The target was a GRAM domain-containing protein from the TACK group.

Target sequence: MKRVLERNEQVLIEDEAEYIGGHSKVLESSKGVLVLTNKKLVFERIVGSVRHRRPEIIFIINLTNAKELKLGEPGRLAKPVITVVYEAEDRKLEQPSFAISSRERWISALETVKIGGFVP

Starting minibinder sequence: DSFKRLARRVIRFARRLRRKGQGEREVEQLLSLIHQSRIARVLGKSRRYYNRLVRRLRRLFRLYRRKFPNFQ

In silico complex, binder last:
């Protein structure tokens, strides 16, 4: 993670992830890192060449704007998918989805924050 | 790969329609199929199921290009 944390902000989990869609304005998928803090959910994709890679922040979602977080059960050979329903600045609900690596690590991290509608 | 090239073409077409305020329902259908196809791949659905989604996407894209011919 490359984003500078706020004074009272603590990283709870940082996971390799793939944004697979669901946001009305961010139509392309990308690989990157999904970070949960006590205040935000942040997705950073990695851009640049093999030798000069740098993060690009794609989503910063204040947890106070998150209405629901869904963490689906994968099939036997699949990765789990997290979907966040949040109110964007234009007051529209957006629903980005991310493939993550470990459902159980995310459940543990999510139980430490207060989101209005977390449904395991 | 061929799905990624297809998705890029569909997204470009969808963005052009959006800029002109046309085909909102058709755009949502196409983008929904792209999303479903990506989820199917990530969740490891059967190859037959995945191929059916991609085939439907190609069919609808072909249809909507004819309906909106100036947005290719």
């Amino acid at each position: 993670m490359k984003r500078v944390l706020e004074r009272n902000e603590q990283v709870l989990i940082e996971d390799e992830a793939e944004y697979i869609g669901g946001h009305s304005k961010v139509l392309e998928s990308s690989k990157g890192v999904l970070v949960l803090t006590n205040k935000k959910l942040v997705f950073e994709r990695i851009v640049g060449s093999v030798r000069h890679r740098r993060p690009e922040i794609i989503f910063i979602i204040n947890l106070t704007n998150a209405k629901e977080l869904k963490l689906g059960e994968p099939g036997r050979l699949a990765k789990p998918v997290i979907t966040v329903v949040y109110e964007a600045e234009d007051r529209k609900l957006e629903q980005p989805s991310f493939a993550i690596s470990s459902r159980e690590r995310w459940i543990s991290a999510l139980e430490t924050v207060k989101i209005g509608g977390f449904v395991p | 790969d061929s799905f990624k090239r297809l998705a890029r073409r569909v997204i470009r077409f969808a963005r052009r329609l959006r800029r002109k305020g046309q085909g909102e329902r058709e755009v949502e259908q196409l983008l929904s199929l792209i999303h479903q196809s990506r989820i199917a791949r990530v969740l490891g659905k059967s190859r037959r199921y995945y191929n059916r989604l991609v085939r439907r996407l190609r069919r609808l894209f072909r249809l909507y290009r004819r309906k909106f011919p100036n947005f290719q």

All structures and binding effects described here were predicted by computation, not measured.

## Trial 1: R15Y

R15Y underperformed the starting design, the first baseline, by a wide margin in silico. R15, in the binder's first helix, had formed a salt bridge with the target's E28, and the variant could not be docked reliably. Losing that charge pair may have been costly in this sequence background. The replacement was dropped.

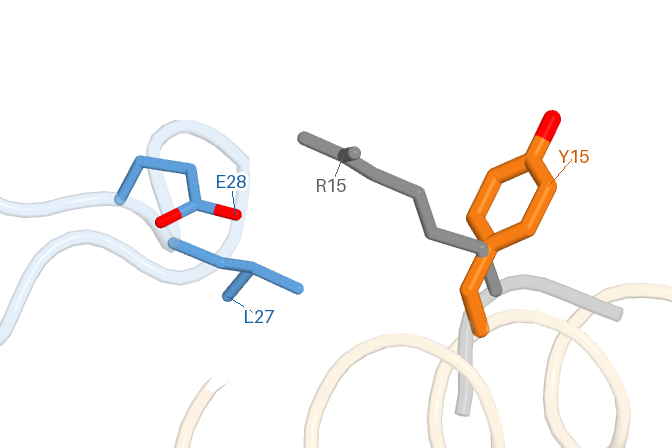
R15Y is shown near the target's L27 and E28, with the old side chain gray, the new one orange and target residues blue. The close-ups each come from a single predicted structure, whose polar contacts are dashed; the description keeps to bonds found in a majority of the models.

## Trial 2: R18Y

R18Y underperformed the baseline in silico and was discarded. Also in the first helix, R18 had hydrogen-bonded to the backbone of the target's S24. No dependable binding geometry emerged with tyrosine, but arginine's long, flexible hydrogen-bond donor was plausibly better suited to reaching that loop.

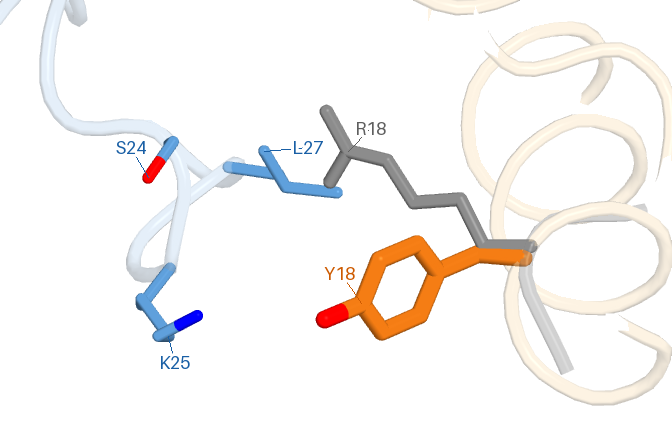
R18Y is shown with the target's S24, K25 and L27.

## Trial 3: V42A

V42A outperformed the baseline in silico and was carried forward. Position 42, in the second helix, kept its backbone-to-backbone hydrogen bond with the target's K79. The gains came elsewhere: the binder's H35 now hydrogen-bonded to the target's G21 backbone and to S97, which it also rested against. The smaller, helix-favoring alanine may have let the helix settle into a better fit.

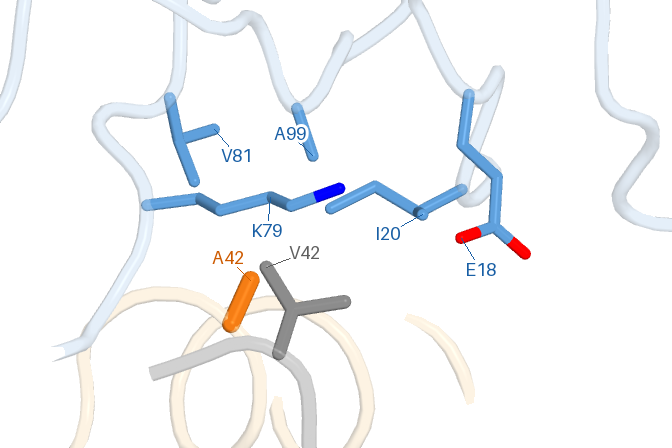
V42A is shown with the target's E18, I20, K79, V81 and A99.

## Trial 4: I39T

I39T roughly matched the baseline in silico and was not adopted. In the second helix, I39 had leaned on the target's S97, whereas threonine only grazed the target's I20. The binder's H35 moved its backbone hydrogen bond from G21 to I20 and its packing from S97 to I20, while the binder's L43 lost touch with the target's G72. These gains and losses apparently balanced.

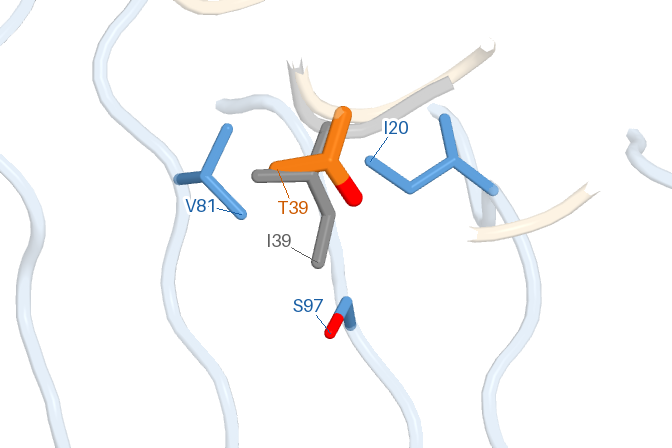
I39T is shown with the target's I20, V81 and S97.

## Trial 5: H35Y+A42M

The pair H35Y+A42M underperformed in silico and was set aside. Y35 retained most of histidine's contacts but lacked the hydrogen bond to the target's G21 backbone. M42 added packing against the target's E18, I20 and A99. Meanwhile, the binder's R38 and I39 made new contacts with I20, I39 left S97, and the binder's L43 left the target's G72 and P74. The added bulk may have displaced the helix, though neither replacement could be blamed alone.

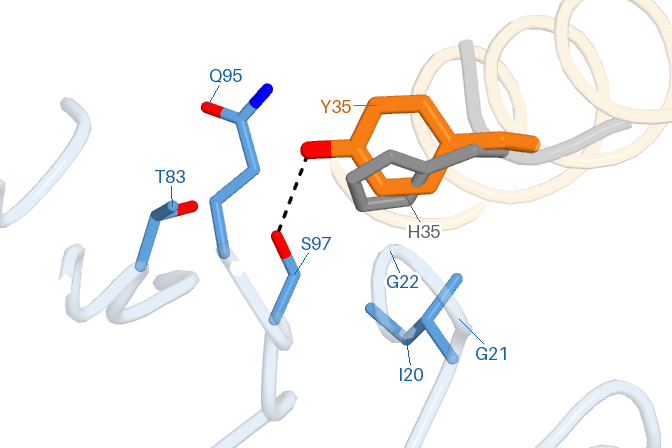
H35Y is shown with the target's I20, G21, G22, T83, Q95 and S97.

## Trial 6: A42V+L43Y

A42V+L43Y greatly underperformed in silico, so the baseline stood. L43, in the second helix, had nestled against the target's G72, P74, P80 and V81, with a backbone hydrogen bond to G75. Y43 touched only A78 and V81 and lost that bond, suggesting that the ring fitted the loop poorly. V42 touched the target's I20 and A99, but the contacts that the binder's H35 had gained in trial 3 disappeared, consistent with a preference for alanine at 42.

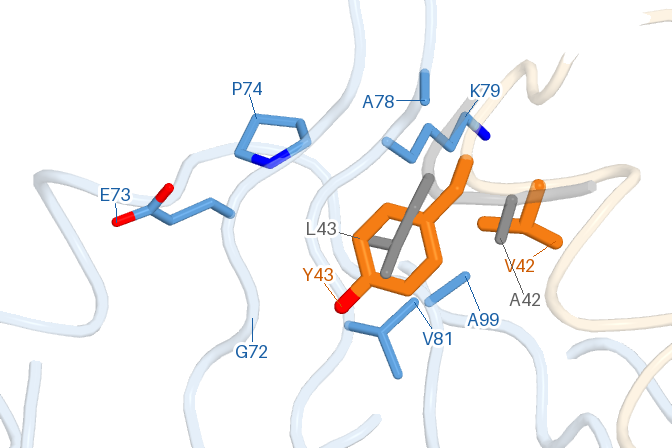
A42V and L43Y are shown with the target's G72, E73, P74, A78, K79, V81 and A99.

## Trial 7: R15Q+L31Y+H35N+R38M

In silico, R15Q+L31Y+H35N+R38M underperformed severely and was rejected. Besides the polar contacts of R15 and H35, it put two second-helix residues at stake. L31 had lain against the target's L27, while R38 had touched I20 and S29 and hydrogen-bonded to the L27 backbone, a bond that methionine's side chain cannot donate. Without a trustworthy model of the complex, the loss could not be apportioned.

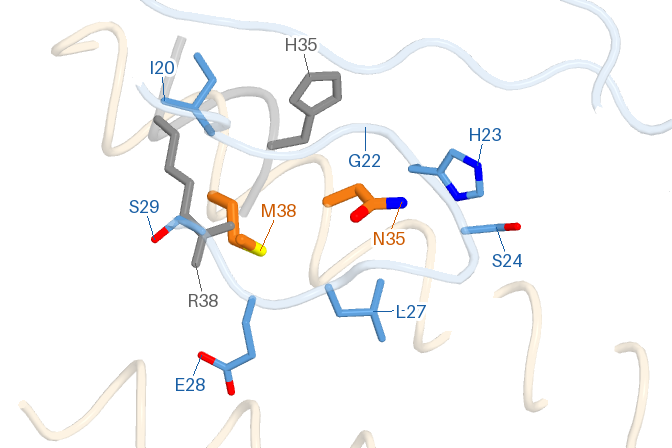
H35N and R38M are shown with the target's I20, G22, H23, S24, L27, E28 and S29.

## Trial 8: I11E+R15L+R38A+A42K

I11E+R15L+R38A+A42K also underperformed heavily in silico and was dropped. I11, in the first helix, had made contact with the target's L27 and E28. Glutamate there, together with the loss of the binder's R15, could have turned attraction to E28 into repulsion. Alanine removed the reach of R38, and K42 put a positive charge near the target's K79. All were possible causes, since the variant's placement was uncertain.

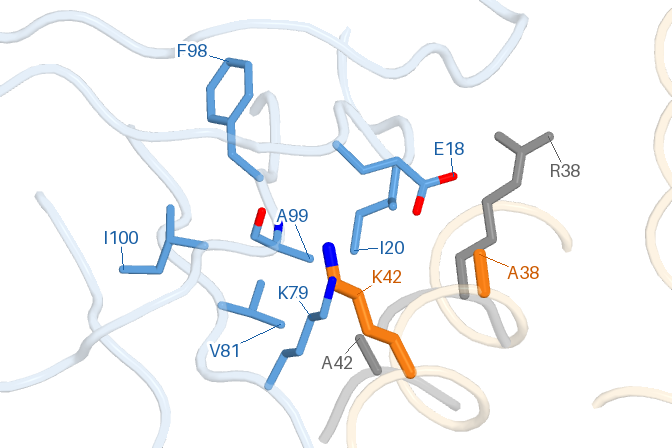
A42K and R38A are shown on the baseline's pose, with the target's E18, I20, K79, V81, F98, A99 and I100.

## Trial 9: L31Y+R38F

With L31Y+R38F, the design underperformed by far in silico, leaving the baseline unchanged. Both original side chains had engaged the target's L27, one by packing and the other through a backbone hydrogen bond. Phenylalanine could not supply that bond, and two rigid rings may have crowded the loop, although no reliable complex was available to show this.

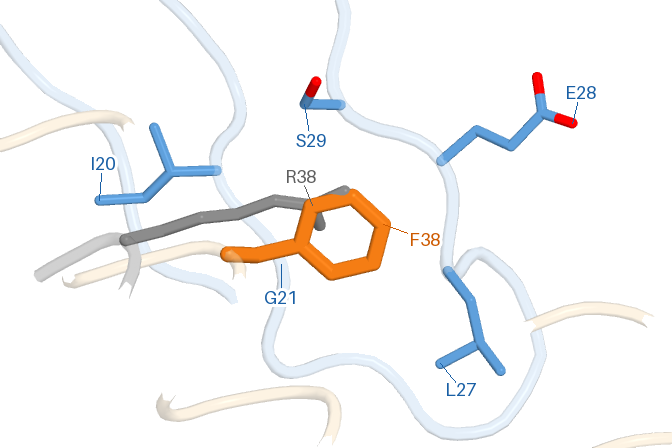
R38F is shown with the target's I20, G21, L27, E28 and S29.

## Trial 10: R18M

R18M underperformed in silico and was not kept. Methionine merely brushed the target's S24 and L27, and the hydrogen bond to the S24 backbone was gone. Taken with trial 2, this suggested that position 18 needed arginine's polar tip as well as a long side chain.

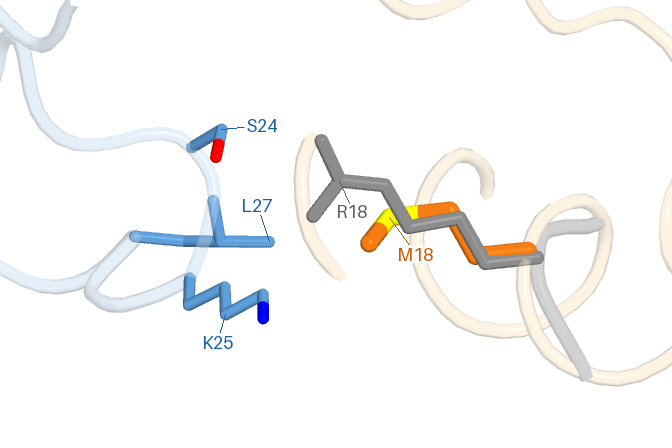
R18M is shown with the target's S24, K25 and L27.

## Trial 11: L43I

The baseline outperformed L43I in silico and was retained. Isoleucine preserved the backbone bond to the target's G75 and the contact with V81, but no longer reached G72, P74 or P80. The binder's I39 also lost contact with the target's S97. Branching close to the backbone may have seated this end of the helix less well.

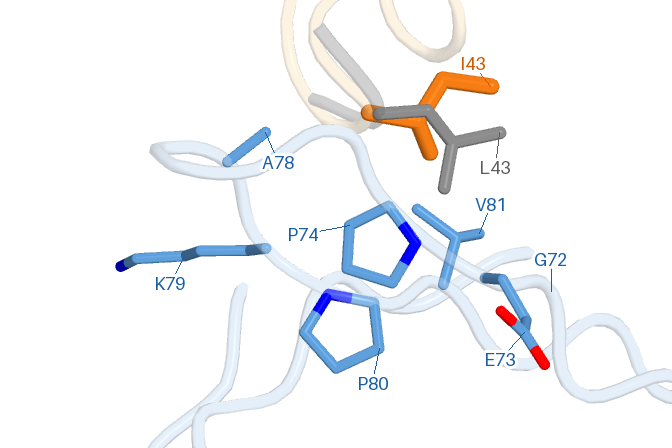
L43I is shown with the target's G72, E73, P74, A78, K79, P80 and V81.

## Trial 12: L31A+L43M

L31A+L43M outperformed the baseline by a large margin in silico and replaced it. A31 had little contact left with the target's L27, suggesting that leucine's packing there was dispensable. M43 kept the G75 backbone bond and lay along the target's G72, E73, P74 and V81, gaining E73 while giving up P80. Its flexible chain may have followed the loop more easily, but the two replacements were not tested separately.

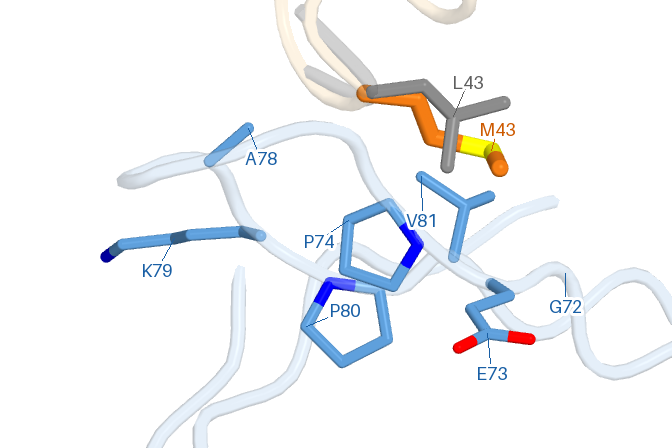
L43M is shown with the target's G72, E73, P74, A78, K79, P80 and V81.

## Trial 13: R38K+I39E

R38K+I39E substantially underperformed the new baseline in silico and was discarded. K38 still touched the target's I20 and S29, but hydrogen-bonded to S29 instead of the L27 backbone. E39 met the target's hydrophobic V81 rather than S97, probably an awkward setting for a charge. Despite new packing elsewhere, the binder's H35 lost its bond to the target's G21, and the binder's I11 lost touch with E28. Preserving the positive charge at 38 was not enough in this pair.

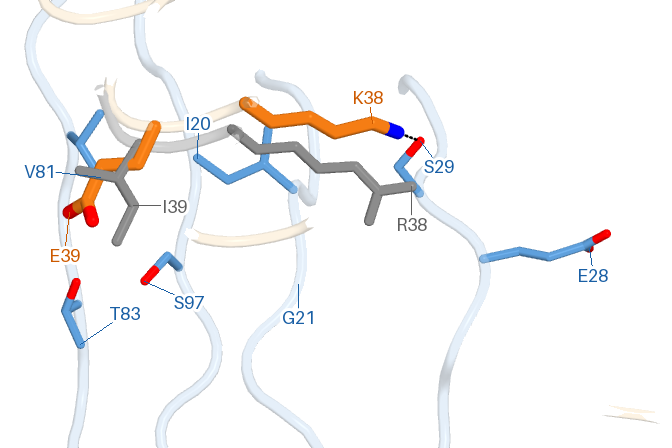
R38K and I39E are shown with the target's I20, G21, E28, S29, V81, T83 and S97.

## Trial 14: H35N+A42V

H35N+A42V markedly underperformed in silico, and the baseline held. The shorter N35 kept only a contact with the target's G21, losing both of histidine's hydrogen bonds. V42 pressed against the target's I20, which the binder's R38 and I39 also engaged in new ways. As in trial 6, valine at 42 accompanied weakened contacts at 35, though here asparagine could equally have been responsible.

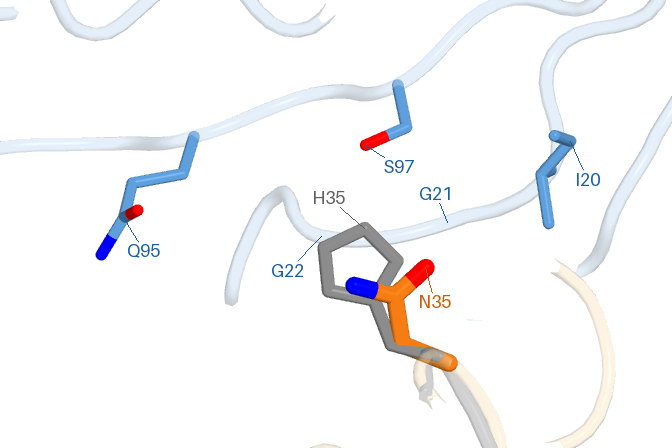
H35N is shown with the target's I20, G21, G22, Q95 and S97.

## Trial 15: V10A+R15Y+M43E+R56K

V10A+R15Y+M43E+R56K outperformed the baseline in silico, and all four replacements were carried forward. In place of the salt bridge, Y15 lay against the target's L27 and E28 and hydrogen-bonded to both E28 and the L27 backbone. E43 kept the G75 backbone bond and the V81 contact, but let go of the target's G72, E73 and P74. Position 10 in the first helix and position 56 in the third had no consistent target contact before or after.

R15Y had fared very badly alone in trial 1, so its effect evidently depended on the surrounding sequence. Its new contacts were a plausible source of the gain, but no single replacement could be credited.

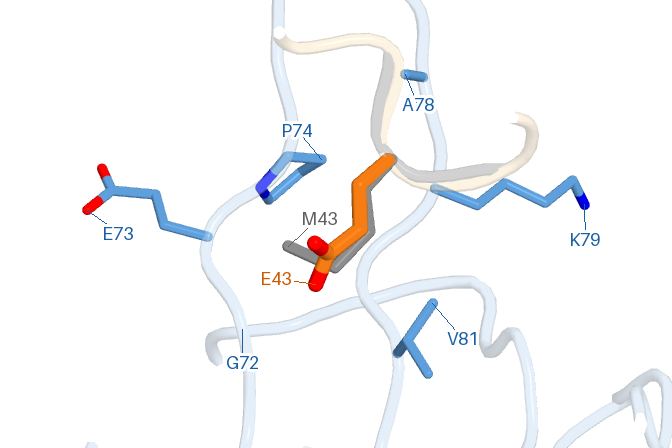
M43E is shown with the target's G72, E73, P74, A78, K79 and V81.

## Trial 16: H35R

H35R underperformed in silico and was rejected. Arginine kept contact with the target's G21 and G22 and the hydrogen bond to S97, but bonded to the backbone of Q95 instead of G21. New contacts from the binder's R38 to the target's I20 and from I39 to V81 did not compensate. Histidine's compact ring seemed better sized to bridge the strands carrying G21 and S97.

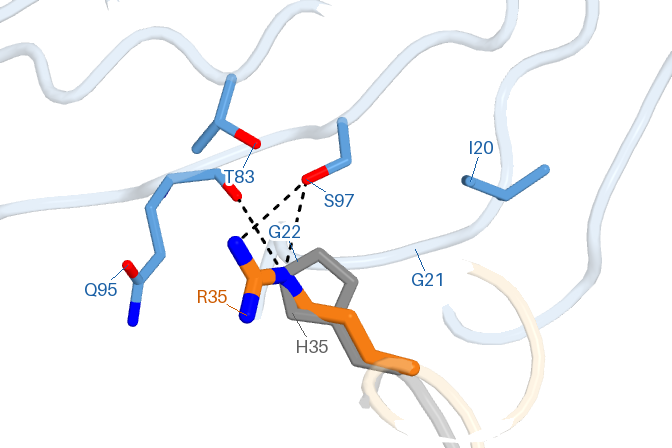
H35R is shown with the target's I20, G21, G22, T83, Q95 and S97.

## What the predictions favored

The best design came from trial 15 and carried V10A+R15Y+L31A+V42A+L43E+R56K relative to the start. It far outperformed the starting design in silico, and its interface was modelled with confidence.

Final sequence: DSFKRLARRAIRFAYRLRRKGQGEREVEQLASLIHQSRIARAEGKSRRYYNRLVRKLRRLFRLYRRKFPNFQ

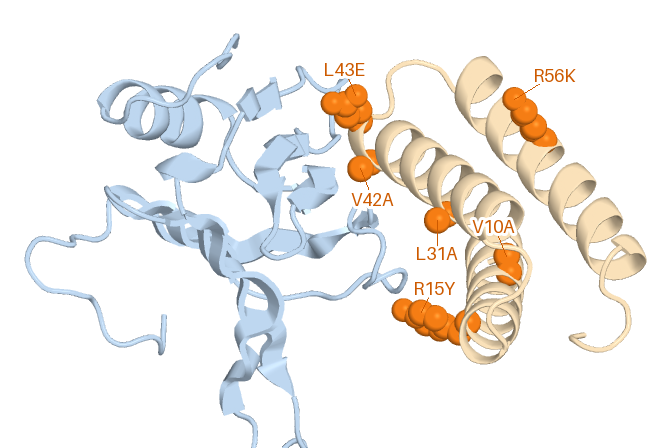
The final complex is shown with the target pale blue, the binder pale orange and the side chains that differ from the start as orange spheres.

The predictions favored a binder that combined close packing with hydrogen bonds to the target's exposed backbone. In the first helix, hydrophobic I11 covered the target's L27 and E28, and R18 reached the S24 backbone. Position 15 supplied a hydrogen-bond donor for E28, either arginine or, in the final background, tyrosine.

In the second helix, the predictions favored H35 bridging the target's G21 and S97, and R38 bonding to the L27 backbone. Position 39 accepted isoleucine or threonine, and alanine sufficed at 31. Positions 42 and 43 made backbone bonds to the target's K79 and G75, with a small alanine preferred at 42 and a flexible, unbranched methionine or glutamate beside V81 at 43 in the best designs.

The changes to avoid, by these predictions, were replacing R18 or H35 and placing isoleucine at 43. Replacing R38, enlarging A42, putting tyrosine at 31 or 43 and putting glutamate at 11 or 39 were also disfavored, though that evidence came largely from combined replacements.